Client: The target is a bacterial CatB-related O-acetyltransferase, with this sequence: MRSATARDFMSKYHGVDVGAYSYGDCFDPAIIPPGISIGRYVSIARGVRMFTQNHPLDRVSTHPFFYEACPGVSATADLPPGHLEIGHDVWLGCNAIITPGCHRIGNGAVIGAGAVVTRDVPAYAIVAGSPAKTIRDRFTPAQAERLEASEWWNLSEAEVRARMPEFTALLSSHE

My starting design is a 65-residue minibinder: SEEAKEVKELRELAEIGKGSADYKFGKYEKKASKAEKEKFIEEQKRDLRKLFPDHPELINEVLDA

Backbone model:
């Protein structure tokens, strides 16, 4: 478990926001680039890598000499900052790679082990492969809507445990 | 112990801050980047001194590496 102070340091000094009850290499600046927000109850398995910028493909070369600003010499700015928003209750499987084409991973999504994610992932989708494709959803649309409306991830671990029968009931097969 | 938990938290925060400094300033070995890195580290020292007033030497040790 990472303290609120550790999350504040990641936010202040590295530009990575991490919600409570999330874990993994999201606290390692050598692994996670800035410009990423991560929700609550997120599971980040070992070996997950996230990238928010690509080299430009339309220059004479893809080498940084051909697009990076040189401090004190050029008015040309570096690449725009990248961004990625990871929702709540996301599971990023072991060795998954999130590429700069992905800007949003929705609440409750599952990224399969070894997947290469190149586009946004809808809430509650399970994606796998390279490039990753949706292999199914966790829930019916009605079930997913009820879970979204509950916002259960805003509760503490103890509060969720105390209300578990209520949240389990949201997964009724009636709809 | 309470002191051991405090030292562990201090080292964890310093690793985050130092790792971010390495990420942000590791691309170029220019004089200007060195000065900016030193300013960034000094801000972290000030934050850690507020959080851990009883460990000033450890703060310097872990961030000055």
């Amino acid at each position: 478990m990472r303290s609120a102070t550790a999350r504040d340091f990641m936010s202040k000094y590295h530009g990575v926001d991490v919600g409570a009850y999330s874990y993994g290499d999201c606290f390692d600046p050598a692994i996670i680039p800035p410009g990423i927000s991560i929700g609550r109850y997120v599971s980040i398995a070992r070996g997950v890598r996230m990238f928010t910028q690509n080299h430009p493909l339309d220059r004479v070369s893809t080498h940084p000499f051909f697009y990076e600003a040189c401090p004190g010499v050029s008015a040309t700015a570096d690449l725009p900052p990248g961004h990625l928003e990871i929702g709540h209750d996301v599971w990023l499987g072991c060795n998954a790679i999130i590429t700069p084409g992905c800007h949003r991973i929705g609440n409750g999504a599952v990224i399969g082990a070894g997947a290469v994610v190149t586009r946004d992932v809808p809430a509650y989708a399970i994606v796998a492969g390279s490039p990753a494709k949706t292999i199914r959803d966790r829930f019916t649309p009605a079930q997913a809507e009820r879970l979204e409306a509950s916002e259960w991830w805003n509760l503490s671990e103890a509060e969720v445990r105390a209300r578990m029968p209520e949240f389990t009931a949201l997964l009724s097969s009636h709809e | 112990s309470e002191e051991a938990k405090e030292v562990k938290e201090l080292r964890e925060l310093a690793e985050i801050g130092k790792g971010s400094a390495d990420y942000k300033f590791g691309k170029y070995e220019k004089k200007a980047s060195k000065a900016e890195k030193e300013k960034f580290i000094e801000e972290q020292k000030r934050d850690l001194r507020k959080l851990f007033p009883d460990h000033p030497e450890l703060i310097n040790e872990v961030l000055d590496a």

How does it sit on the target?

Consultant: Every structure and binding effect we discuss comes from computation, not measurement. The binder uses two helices. On helix 1, L13 and I16 cover target A6 and F9, with L13 also reaching T5 and I16 reaching M10. Binder S20 and Y23 lie against target H14 and nearby prolines. On helix 2, F40, E43, Q44, D47 and L48 gather around target F9, K12 and Y13. Salt bridges join binder E12 to target R2 and binder K27 to target E68.

Each step alters the best design so far, the incumbent, and only improvements carry forward.

Client: Tell me whether the variant with I16A and L48Y gains or loses affinity for the target.

Consultant: It loses a great deal of predicted affinity. Binder I16 rests against target A6, F9 and M10, and L48 against F9, but the variant has no reliable placement. Shrinking one side chain and enlarging the other may spoil the fit around F9, though their effects can't be separated.

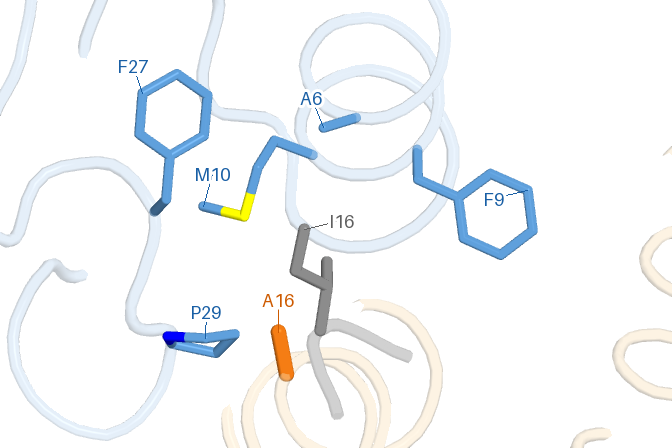
I16A laid onto the incumbent's pose near target A6, F9 and M10, with the old side chain gray, the new one orange and target residues blue. These views use one predicted model apiece and draw its polar contacts as dashes; some don't hold up in repeat predictions, and the text doesn't count them.

Client: Suppose I16N were present. Would this become a poorer binder?

Consultant: Yes, a poorer one by prediction, with no dependable bound position. Asparagine is near isoleucine in size but polar, so it probably suits the greasy patch of target A6, F9 and M10 less well.

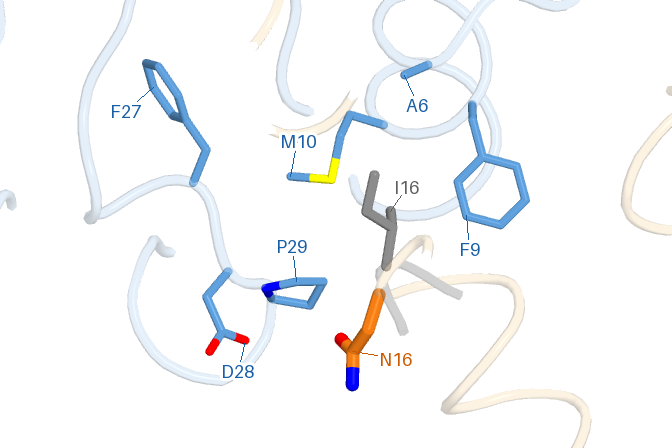
I16N beside target A6, F9 and M10.

Client: Is binding lower or higher after S20K and K30E?

Consultant: Predicted binding is far lower. Binder S20 hydrogen-bonds to target H14 and the Y13 backbone, whereas K30, in the binder's loop, only grazes target C70. Lysine may be too long for the serine's niche, but the variant's placement is uncertain and neither substitution is isolated.

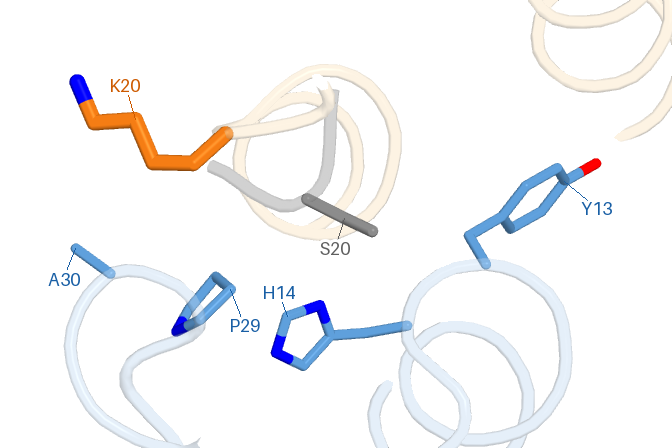
S20K near target Y13, H14, P29 and A30.

Client: Does the L13D variant gain or lose affinity?

Consultant: It is predicted to lose heavily. The leucine covers target T5, A6 and F9, and with aspartate no clear complex emerges. Burying a charge against a largely nonpolar surface is costly, which is the likely cause.

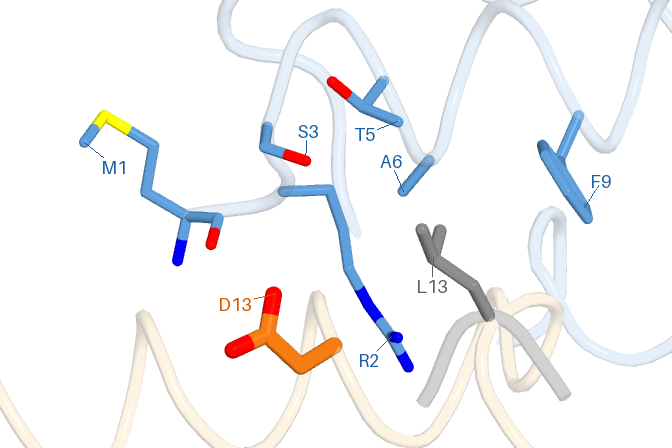
L13D laid onto the incumbent's pose, facing target T5, A6 and F9.

Client: Would S20T make it a poorer binder?

Consultant: Yes, it is expected to be poorer. Threonine keeps a hydroxyl, yet the variant can't be placed with confidence. Its extra methyl may crowd the spot where serine meets target Y13, H14 and P29, and branching near the backbone also suits helices less well.

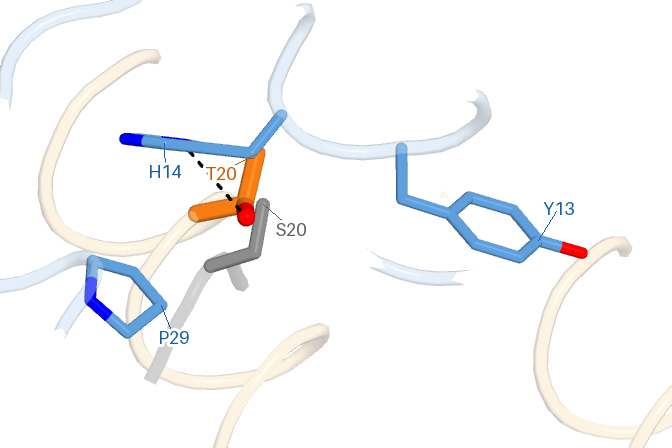
S20T next to target Y13, H14 and P29.

Client: Is binding lower or higher with E43D and Q44M?

Consultant: Neither; computed binding is essentially the same. Binder position 43 keeps its backbone hydrogen bond with target Y13. Methionine lies against that tyrosine as glutamine does and adds a backbone hydrogen bond, to no evident benefit. The starting design remains the incumbent.

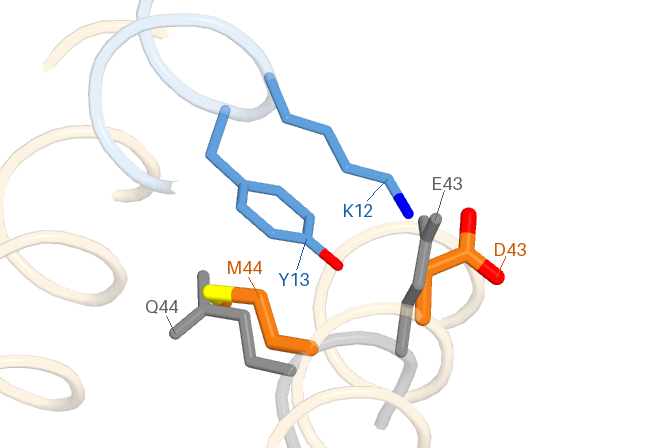
Q44M and E43D with target K12 and Y13.

Client: Tell me whether K27N gains or loses affinity.

Consultant: It loses modelled affinity. This loop lysine pairs with target E68, and the shorter, neutral asparagine can't form that salt bridge. That may explain the loss, although how the variant sits is unclear.

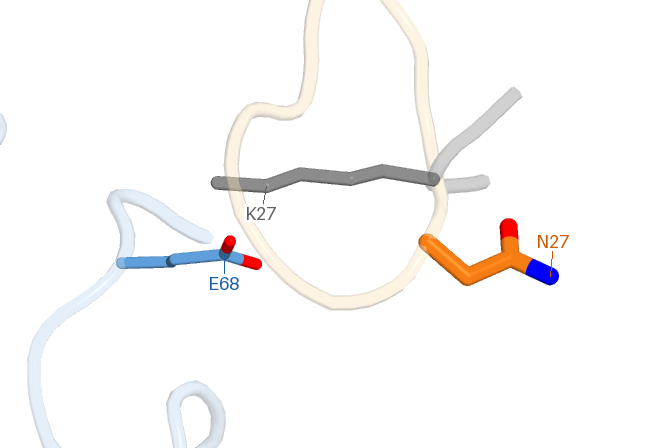
K27N and target E68.

Client: Suppose F40V were present. Would binding suffer?

Consultant: No, it is predicted to be about as good as before. Valine still touches target Y13 from helix 2, so an aromatic ring seems dispensable in this design. With no gain, the incumbent keeps F40.

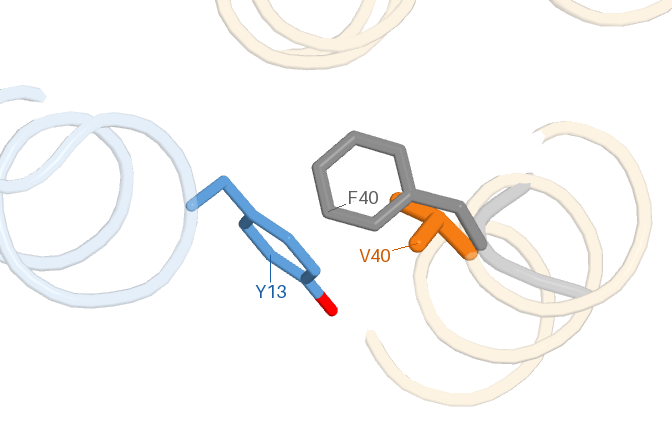
F40V beside target Y13.

Client: Is binding lower or higher with S20T and F40V together?

Consultant: Far lower in the prediction, a larger drop than with S20T alone. Both original residues contact target Y13, and the variant has no trustworthy pose. Perhaps trimming position 40 is tolerable only while the other contacts around that tyrosine are undisturbed.

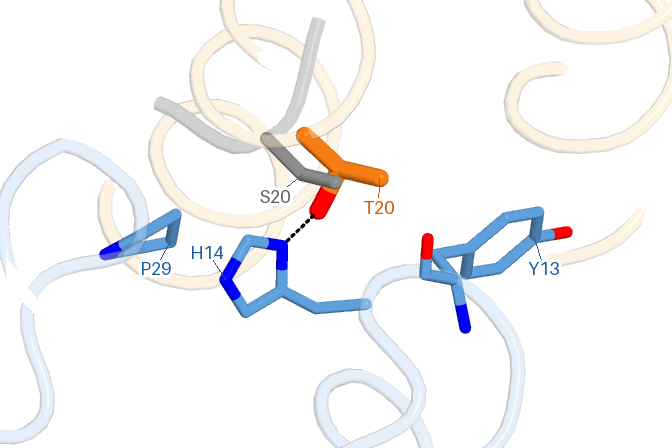
S20T in the paired variant, with target Y13, H14 and P29.

Client: Does a variant with E9N and Q44R gain or lose affinity?

Consultant: It loses predicted affinity. Binder E9 only brushes target S3 and T5, while Q44 leans on target Y13. That makes the arginine a suspect, but without a settled pose or separate variants, this step can't assign blame.

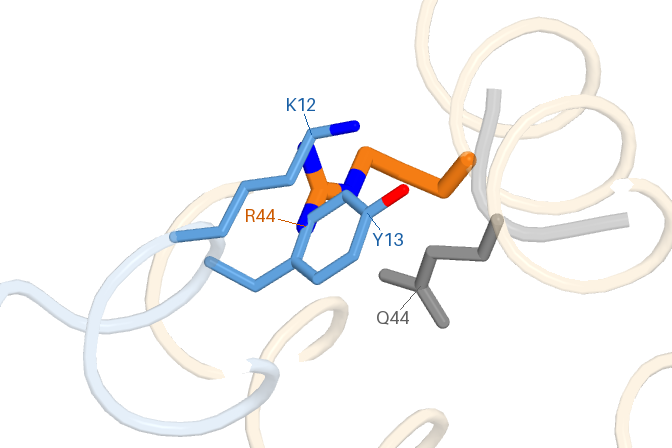
Q44R laid onto the incumbent's pose, near target K12 and Y13.

Client: Suppose A14L and G19K were present. Would it be a poorer binder?

Consultant: No, a better one by prediction, and it becomes the incumbent. Binder G19 scarcely reaches target P29, whereas lysine lies along D28 and P29 and forms a salt bridge with D28. Position 14 makes no lasting target contact either way, so the lysine is the likelier contributor, though it isn't tested alone. Elsewhere, binder Q44 replaces D47 against target F9, and I16 loses target A6.

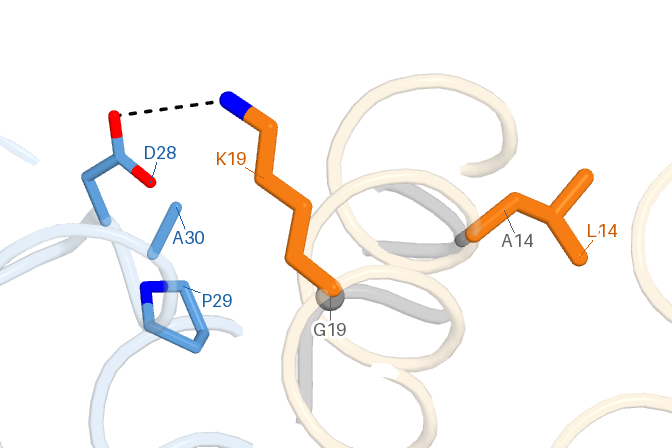
G19K and A14L, with target D28, P29 and A30.

Client: Is binding lower or higher after K31F and H55N?

Consultant: Lower, as modelled. Neither loop residue has a steady target contact beforehand. The phenylalanine finds target F65 and C70, while N55 still has no partner. However, binder I16 trades target F9 and M10 for P29, and K19 loses its packing against target D28. The new contact may come at the expense of helix 1's fit, though H55N could also matter.

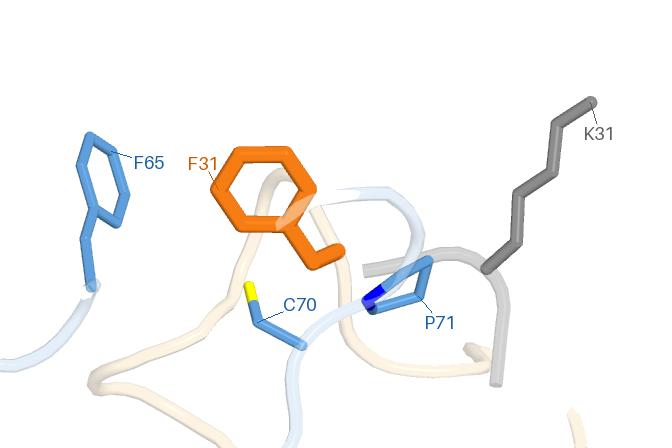
K31F near target F65, C70 and P71, with the old binder laid onto the new pose.

Client: Tell me whether the S20A variant gains or loses affinity.

Consultant: It gains predicted affinity, and A20 joins L14 and K19 in the incumbent. Serine's hydrogen bonds disappear, and alanine nestles against target Y13, H14 and P29, while binder I16 shifts from target F9 to P29. A buried hydroxyl must repay the cost of leaving water, and these bonds may not have done so. Alanine also favors a helix.

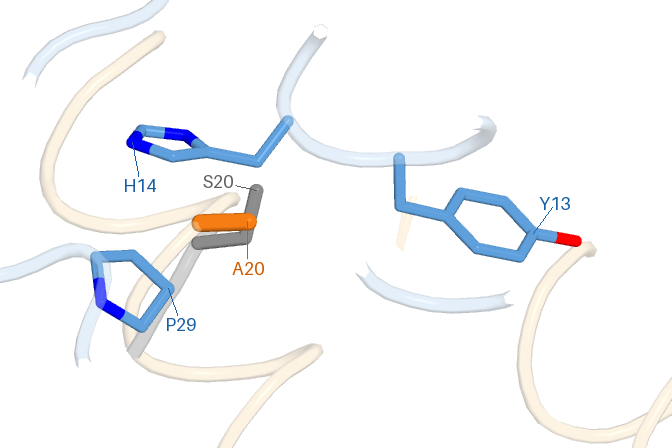
S20A among target Y13, H14 and P29.

Client: With G17L, would it become a poorer binder?

Consultant: No, it is predicted to be far better, and this is the new incumbent. Glycine hardly meets target F9, but leucine presses against both F9 and Y13, probably filling a hydrophobic gap and steadying helix 1. Binder I16 regains target A6, D47 regains F9, and Q44 adds a backbone hydrogen bond with Y13. In exchange, binder I16, A20 and Y23 give up target P29, H14 and P33, respectively.

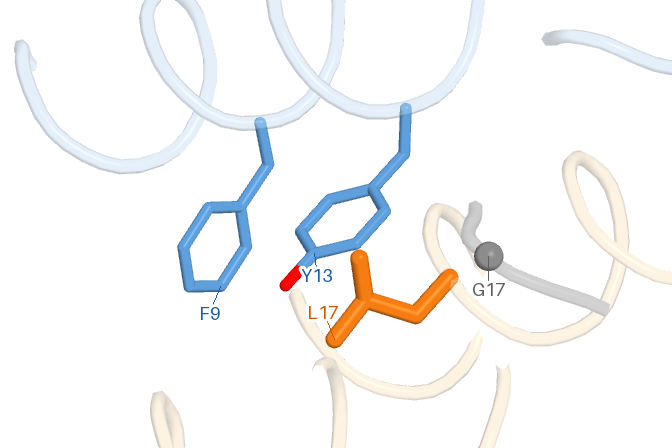
G17L with target F9 and Y13.

Client: Is binding lower or higher after A20G?

Consultant: Computed binding is much lower. Alanine sits against target Y13 and P29, whereas glycine only skims H14 and P29. Binder K19 loses target A30, and E43 its salt bridge with target K12, though binder D47 and L51 gain contacts. The methyl seems to matter for filling space, supporting the helix, or both.

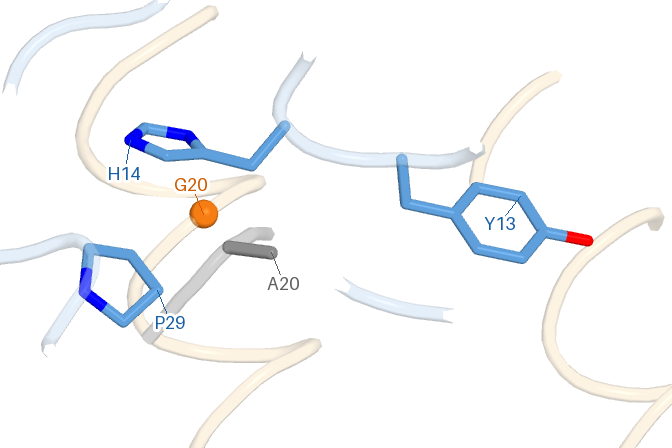
A20G near target Y13, H14 and P29.

Client: Does F40M gain or lose affinity?

Consultant: It loses affinity in the prediction. Methionine still meets target Y13. Binder K19 loses target A30, while A20 and Y23 recover target H14 and P33. These contacts don't explain the drop, particularly as valine alone is tolerated in the starting design.

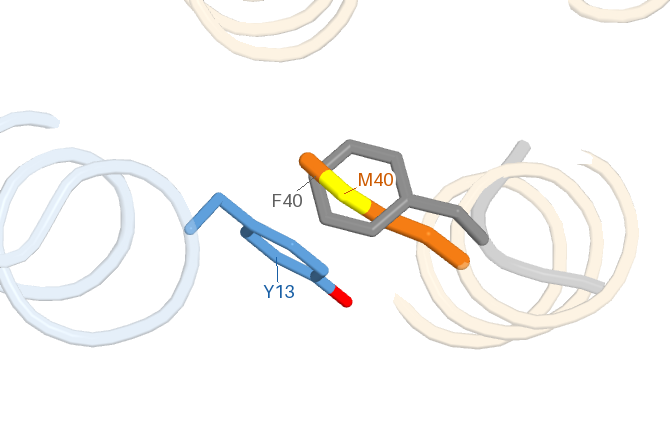
F40M alongside target Y13.

Client: Suppose Q44R were present by itself. Would the binder be poorer?

Consultant: Yes, it is expected to be far poorer. Arginine still touches target Y13, but binder positions 43 and 44 both lose their backbone hydrogen bonds with it, and A20 loses contact with it too. Binder E43 also parts from its salt bridge with target K12. The long, charged side chain appears to unsettle this cluster, and a new hydrogen bond from binder E9 to target S3 doesn't compensate.

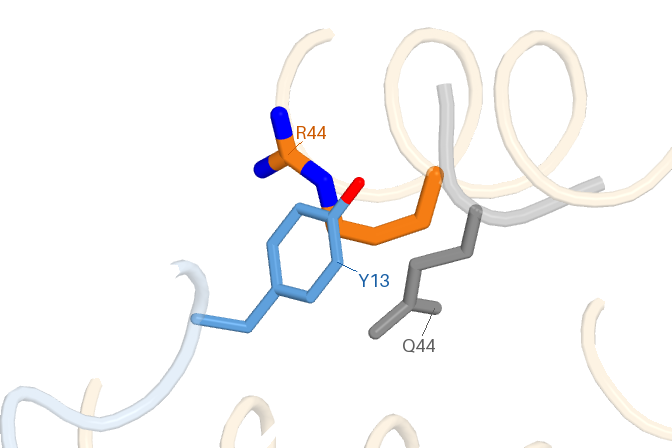
Q44R next to target Y13.

Client: Is binding lower or higher after A20S?

Consultant: Predicted binding is far lower. Serine recovers its hydrogen bonds to target H14 and the Y13 backbone, and binder L51 picks up target F9. But alanine's packing against Y13 goes, as does binder Q44's backbone hydrogen bond with it. This again suggests that a snug methyl is worth more here than a hydroxyl.

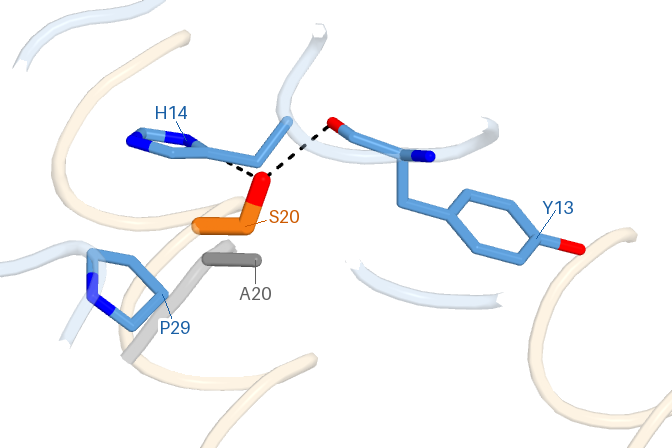
A20S beside target Y13, H14 and P29.

Client: Which design comes out best overall?

Consultant: The one carrying A14L, G17L, G19K and S20A. It is predicted to bind far better than the start, with a confidently modelled interface. Its sequence is: SEEAKEVKELRELLEILKKAADYKFGKYEKKASKAEKEKFIEEQKRDLRKLFPDHPELINEVLDA

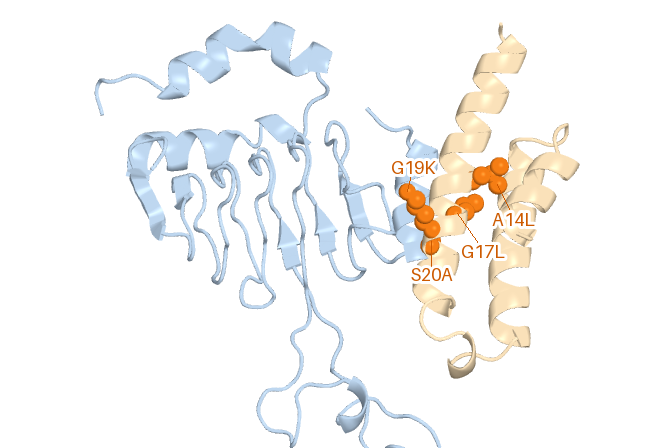
The whole final complex, with the target pale blue, the binder pale orange and the side chains changed by A14L, G17L, G19K and S20A as orange spheres.

Client: So what does this target want from a binder?

Consultant: The predictions favor hydrophobic cover for the target helix bearing A6, F9, M10 and Y13, supplied by binder L13, I16 and L17, with L48 from helix 2. They favor alanine at binder position 20, against target Y13 and P29, and probably lysine at 19, facing target D28. Binder F40, E43, Q44 and D47 surround target Y13, with the acids also pairing with target K12. Binder Y23 covers target H14 and P34, although it and D47 are never varied. A loop lysine near target E68 also seems useful: K27 at the start, K31 in the final model.

They argue against polar or charged residues at binder positions 13 and 16, glycine, serine or threonine at 20, arginine at 44 and methionine at 40. They also caution against new hydrogen bonds or peripheral contacts that come at the cost of the fit around target F9 and Y13.